# Tuning a nanobody against a bacterial DUF559 domain protein

Target, a bacterial DUF559 domain-containing protein: MVSAEIILWSRLKNKQLKGLKFRRQYSIGNFVVDFYCPEFKLVIELDGMTHDNSENKDIKRQEFIESFGIKCLRFTNNNIYKELDKVLEFILNTLPPRPSATPPCKGGDK

Starting nanobody: DVQLVESGGGLVQPGGSLRLSCAASESIARYDYMAWYRQGPGEQRELVAVINSNGIKFYADSVKGRFTISRDNAKNMVYLLMSNLRPEDTAVYYCNRQGRRPWGQGTQVTVSS

Predicted starting complex, target first:
Amino acid sequence: MVSAEIILWSRLKNKQLKGLKFRRQYSIGNFVVDFYCPEFKLVIELDGMTHDNSENKDIKRQEFIESFGIKCLRFTNNNIYKELDKVLEFILNTLPPRPSATPPCKGGDK
Amino acid sequence: DVQLVESGGGLVQPGGSLRLSCAASESIARYDYMAWYRQGPGEQRELVAVINSNGIKFYADSVKGRFTISRDNAKNMVYLLMSNLRPEDTAVYYCNRQGRRPWGQGTQVTVSS
Repeated sequence: MVSAEIILWSRLKNKQLKGLKFRRQYSIGNFVVDFYCPEFKLVIELDGMTHDNSENKDIKRQEFIESFGIKCLRFTNNNIYKELDKVLEFILNTLPPRPSATPPCKGGDK
Repeated sequence: DVQLVESGGGLVQPGGSLRLSCAASESIARYDYMAWYRQGPGEQRELVAVINSNGIKFYADSVKGRFTISRDNAKNMVYLLMSNLRPEDTAVYYCNRQGRRPWGQGTQVTVSS
């Protein structure tokens, strides 16, 4: 069976979702998140990605990620297997505000 | 850390209605996503409904058209209005910030004739 992570990535990669750039398995400090959209500081995670049973570790991880102004959405695997189009629609319709003030670009990034 | 306390569950016949409530210990206005989850006997916890700070809502297909999520930021409350209940809706229902631990105790909903 194809994992929910692979299924969701197949719809996010290559800017397929309305031009949004997502990165897979992205590092924020010492933690790896399933998907990250830098433009909106949006993390998307799938329930069950880890068997870490320590609530304290999960609380600290979440607090660390949120301290950067990052917003998190978490879906279940069933949401991906059974309702993928609705998950994608929800992501698009509920994007957080762009992070404050993108500095004027100096150096000509592409 | 916000504490979320679920209430309003109970025993109801098929076709019945219940309104679940979620009381937060602090303001929820700053949280972009509030959600209801449920876990049936021997099942994995599943997302039921989400509401963002602008009132945009998402529903699992299994409950769409029957359940309504809402939030009242002034009262620090999140609600789940459940109608036309079915036996398969039997579960412990949890209010949460989009899957963030820790989970509350939940409120039991039992749909049985």

The site combines a hydrophobic patch (target L73, V87 and F90), exposed strand backbone at R74, and helical acids such as E63 and E66. The nanobody meets it mainly through its three CDR loops. Numbering runs sequentially along each chain, with no antibody scheme, and every change is on the binder. All structures and binding effects here come from computation rather than experiment.

## Round 1: D32E/K57T/R100Y

D32E/K57T/R100Y scores above the starting design and becomes the current lead. In CDR3, R100 gives up salt bridges to target E63 and E66, while the tyrosine hydrogen-bonds to E45 and packs against Q62, C72 and R74. Binder E32 still touches target K71 without the old salt bridge, and position 57 only grazes F90 either way. The ring's fit may help, but no change is isolated.

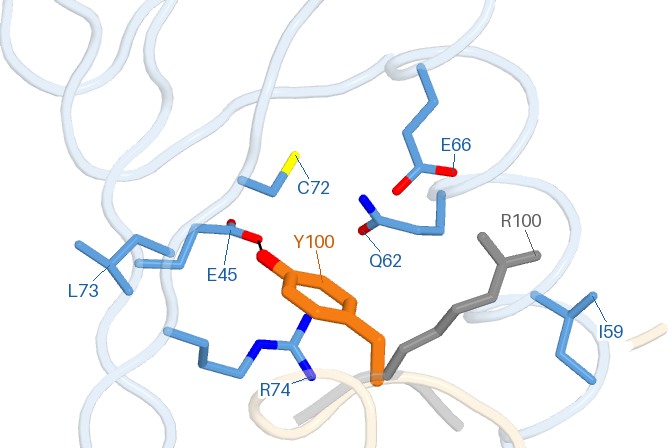
R100Y near target E45, Q62, C72 and R74, with the old side chain gray, the new one orange and target residues blue. Only one of the repeated predictions is pictured each time, with dashes for its possible hydrogen bonds; the text follows the consensus of the predictions, so the two can differ.

## Round 2: I56N/F58L/R101G

With I56N/F58L/R101G, the design scores below the current lead. In CDR2, N56 hydrogen-bonds to the target's N93 backbone but loses isoleucine's packing on F90 and T94, and L58 trades V87 for F75. Position 101 hardly engages the target before or after. Thinner hydrophobic cover is a plausible cost.

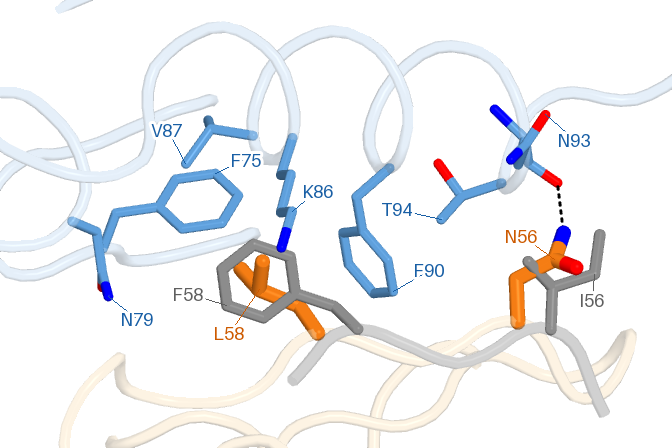
F58L and I56N beside target F75, V87, F90 and N93.

## Round 3: I56Y/R97T/G99P

I56Y/R97T/G99P scores far below the current lead. No reliable complex is predicted, so only the old contacts offer clues. Threonine cannot keep binder R97's salt bridge to target E66, proline restricts the backbone where G99 bonds to target R74, and tyrosine may crowd I56's spot on F90.

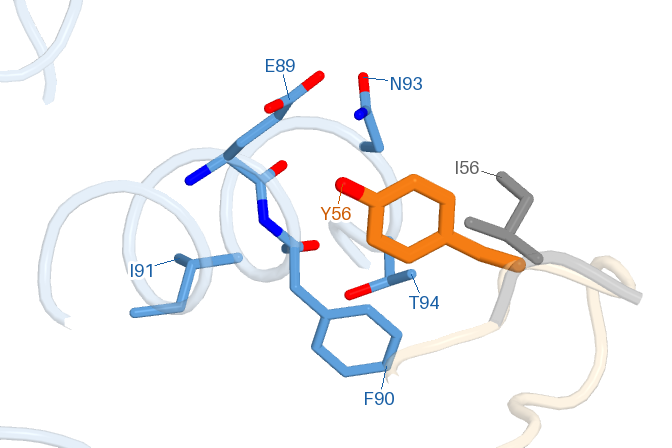
I56Y overlaid on the earlier pose, near target F90, N93 and T94.

## Round 4: T57E/R97T/R101L

T57E/R97T/R101L also lands far below the current lead, without a dependable binding mode. Binder positions 57 and 101 make little contact in the lead, so suspicion falls on R97T, shared with round 3, and the missing bridge to target E66.

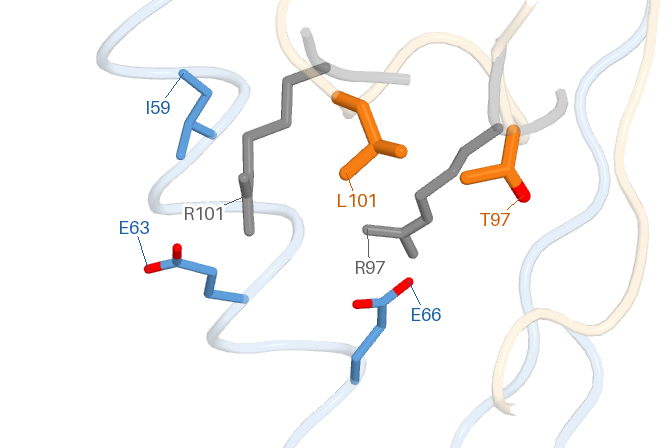
R101L and R97T overlaid on the earlier pose, near target I59, E63 and E66.

## Round 5: N52D/N54R

N52D/N54R scores far above the current lead and replaces it. Binder N52 merely rested against target T94, whereas D52 hydrogen-bonds to it. N54 had no consistent contact, but R54 reaches the backbone of N93, T94 and L95. Carbonyls exposed at a helix end suit arginine's donors, which probably explains part of the gain. Binder Y33 also shifts its hydrogen bond from T94's backbone to its side chain.

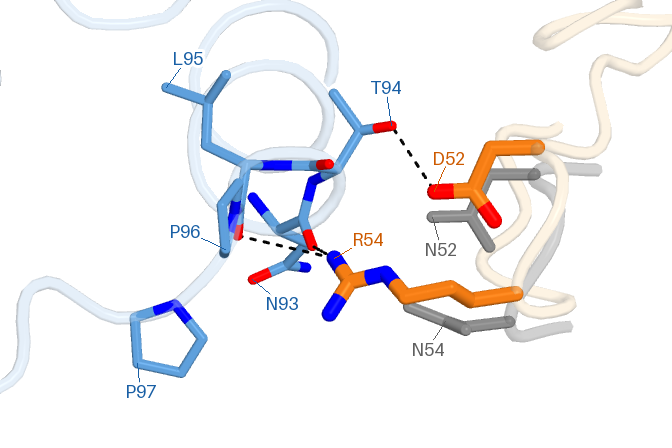
N54R and N52D beside target N93, T94 and L95.

## Round 6: E32F/T57K/F58Y

E32F/T57K/F58Y comes in far below the current lead. Y58 gains hydrogen bonds to target N79 and E83 but loses F58's packing on F75, and binder R54 lets go of L95. F32 still touches target K71, now without a complementary charge, while position 57 stays peripheral. These shifts do not clearly explain so large a drop.

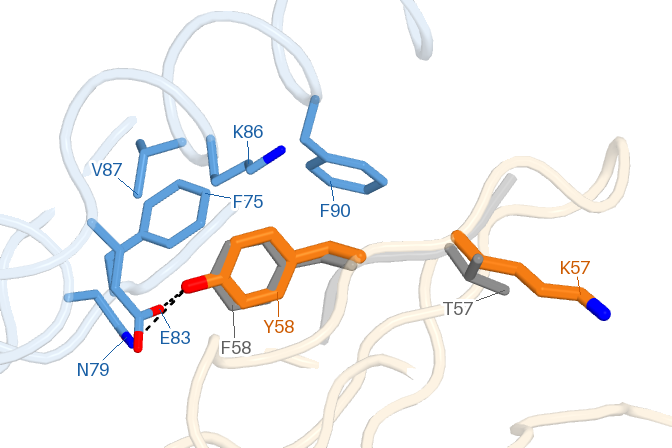
F58Y and T57K near target F75, N79, E83 and F90.

## Round 7: Q98N/R101G

Q98N/R101G scores above the current lead and is carried forward. The shorter N98 keeps the hydrogen bond to target R74's backbone but no longer packs on L73. G101 drops a salt bridge that R101 makes to E63 in the previous lead. Lost contacts don't explain a gain, though CDR3 may sit with less strain.

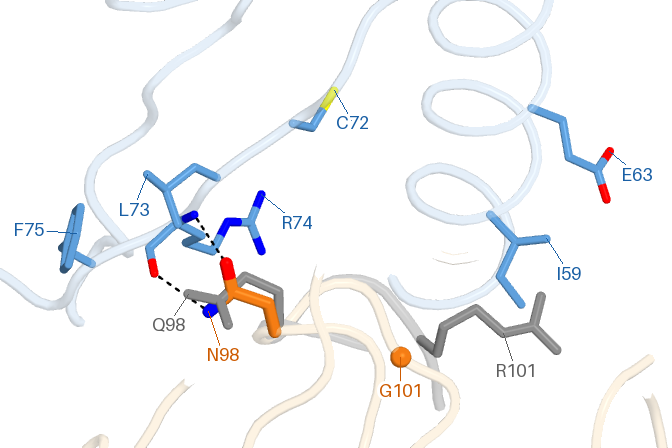
Q98N and R101G near target E63, L73 and R74.

## Round 8: V50L/Y100R

V50L/Y100R scores about level with the current lead, which stays. L50 adds target F75 to valine's contact with F90. R100 loses tyrosine's contacts with E45 and C72 and puts a positive charge near target R74. The effects may cancel or both be small, so Y100 looks replaceable in this combination.

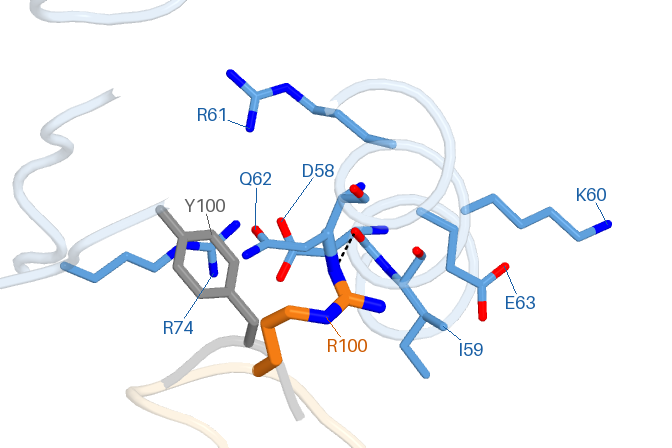
Y100R near target I59, Q62, E63 and R74.

## Round 9: Y33M/N98Q

Y33M/N98Q falls far below the current lead. In CDR1, methionine still touches target L73 and F90 but loses tyrosine's C72 contact and hydrogen bond to T94. Binder L47 also leaves target F75. Q98 restores packing on L73 and was present in earlier leads, making the missing aromatic ring the likelier problem.

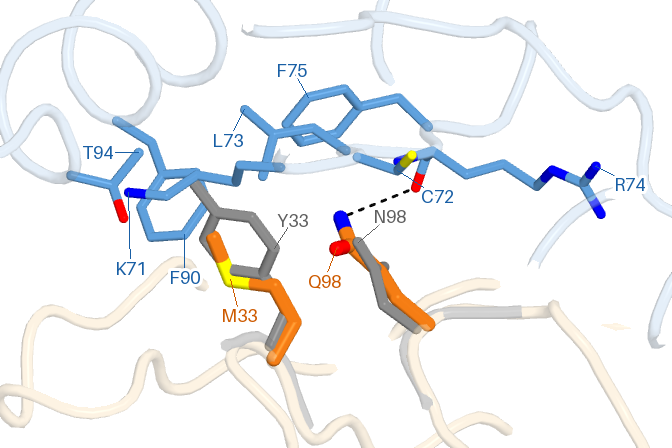
Y33M and N98Q near target L73, R74, F90 and T94.

## Round 10: D52A/G99D

The D52A/G99D variant scores far below the current lead and has no trustworthy pose. Alanine cannot make binder D52's hydrogen bond to target T94. Aspartate at 99 adds bulk and negative charge near target D47, where glycine bonded to R74 through its backbone. Either could be responsible.

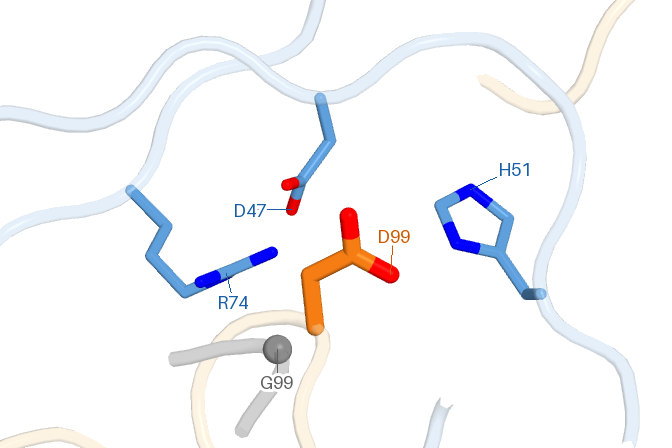
G99D near target D47, H51 and R74.

## Round 11: Y33R/R54A

Y33R/R54A ends up far below the current lead. R33 hydrogen-bonds to target T94 and the C72 backbone but no longer packs on F90. A54 loses arginine's hold on the helix end. Both anchors change together, so their costs cannot be separated.

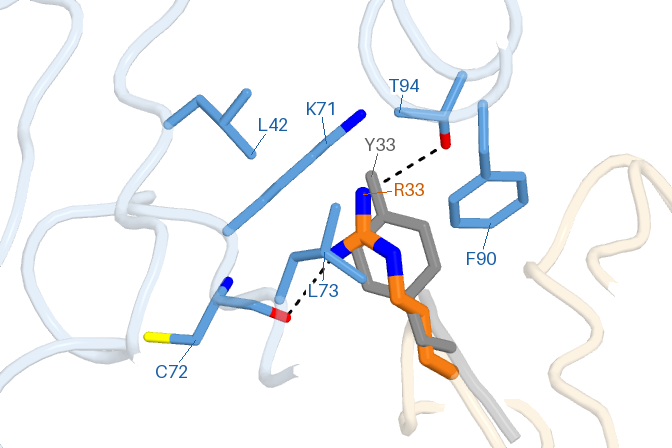
Y33R among target C72, L73, F90 and T94.

## Round 12: Y33F/D52V/G99P

Y33F/D52V/G99P scores far below the current lead, with its placement on the target unresolved. F33 and V52 lack the polar groups that bonded to target T94. Proline again replaces the flexible glycine beside target R74, as in round 3.

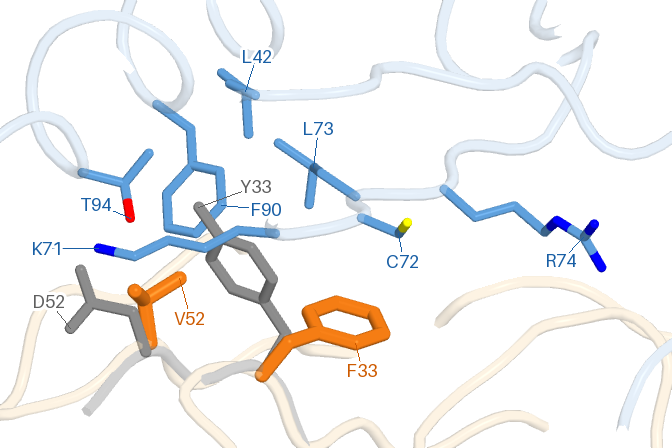
Y33F and D52V overlaid on the earlier pose, near target L73, F90 and T94.

## Round 13: Y33F/G99V

Y33F/G99V roughly ties with the current lead and is not kept. F33 loses the hydrogen bond to target T94 but retains tyrosine's packing and adds L42. V99 exchanges the R74 backbone bond for contact with Q62, while binder Y100 loses E45, Q62 and C72. Position 33's ring thus seems more important than its hydroxyl, which points toward D52V or G99P in round 12.

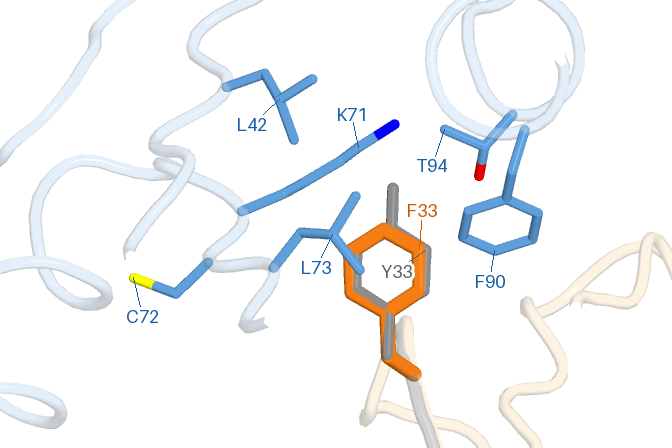
Y33F among target L42, L73, F90 and T94.

## Round 14: I56R/N98F/G99D

With I56R/N98F/G99D, the design scores far below the current lead, and no convincing complex emerges. Arginine puts charge where I56 covered target F90. The other changes add bulk to both binder residues that bonded to the target's R74 backbone. G99D recurs from round 10 but is never tested alone.

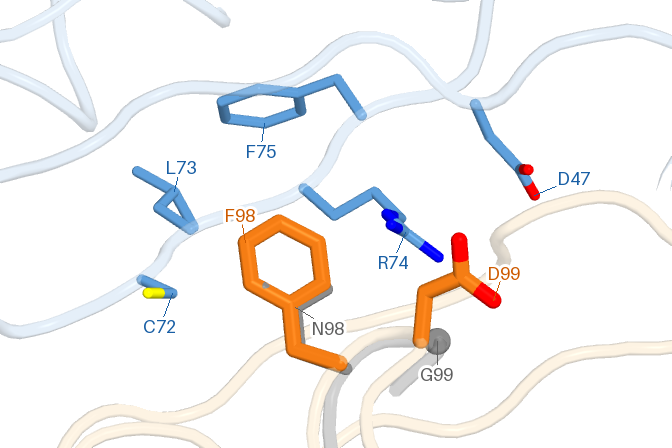
N98F and G99D overlaid on the earlier pose, near target D47, L73 and R74.

## Round 15: E32Q/V50M/F58N

E32Q/V50M/F58N scores far below the current lead, with no well-defined binding mode. Binder F58 spanned target F75, V87, F90 and their neighbours, which a small polar asparagine is unlikely to cover. Losing E32's charge beside target K71, or lengthening V50 against F90, could also contribute.

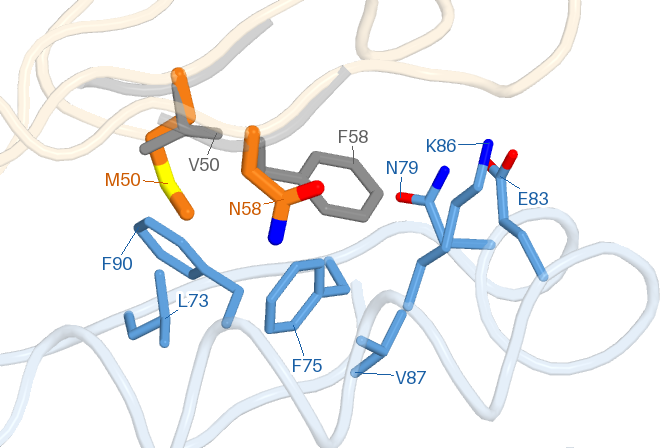
F58N and V50M overlaid on the earlier pose, near target F75, V87 and F90.

## Round 16: R54H/R97K/G99V

R54H/R97K/G99V places far below the current lead. H54 loses arginine's bonds to the target's helix end, and K97 pairs with E63 instead of E66. V99 trades the R74 bond for packing on I59 and Q62, again unsettling binder Y100. Since G99V is tolerated in round 13, the arginine replacements look more suspect.

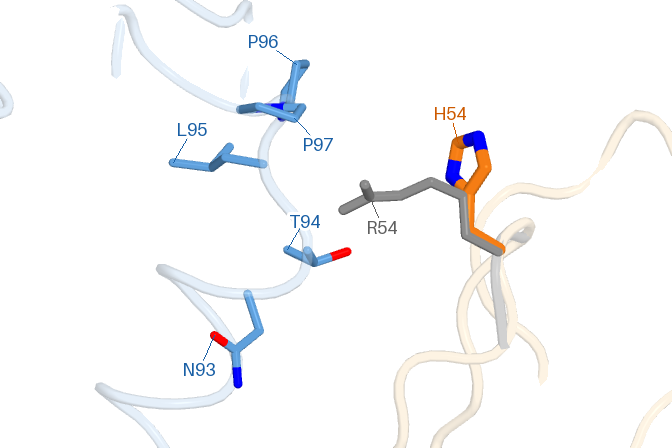
R54H beside target N93, T94 and L95.

## The resulting design

The round 7 design is the overall best and scores far above the start, with a confidently predicted interface. It carries D32E/N52D/N54R/K57T/Q98N/R100Y/R101G.

Final sequence: DVQLVESGGGLVQPGGSLRLSCAASESIARYEYMAWYRQGPGEQRELVAVIDSRGITFYADSVKGRFTISRDNAKNMVYLLMSNLRPEDTAVYYCNRNGYGPWGQGTQVTVSS

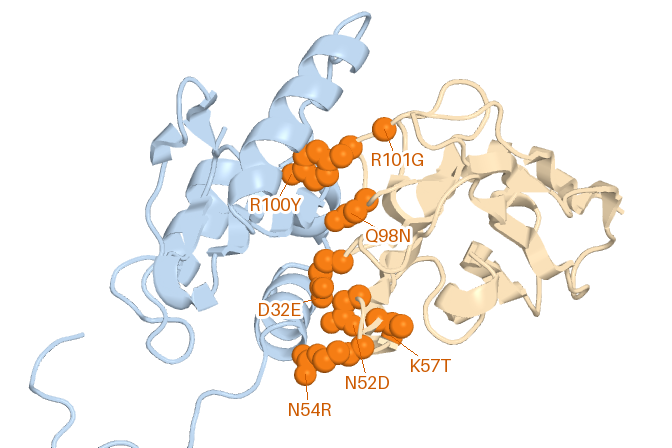
The final complex, with the target pale blue, the binder pale orange and changed side chains as orange spheres.

## What this target wants

The predictions favor hydrophobic cover over target L73, F75, V87 and F90: an aromatic ring at binder 33, phenylalanine at 58, isoleucine at 56, and valine or leucine at 50. At the N93–L95 helix end, they favor binder D52 and R54 together, the pair behind the largest predicted gain.

In CDR3, they favor R97 facing target E66, with the compact N98 and G99 against R74's backbone. Y100 fits but appears replaceable, and position 101 needs no side-chain contact.

Every round changes several residues, so the cautions are inferences. The predictions argue against non-aromatic residues at 33, polar replacements at 56 or 58, removing D52, R54 or R97, and proline or aspartate at 99. Extra hydrogen bonds do not appear to compensate for lost packing on the hydrophobic patch.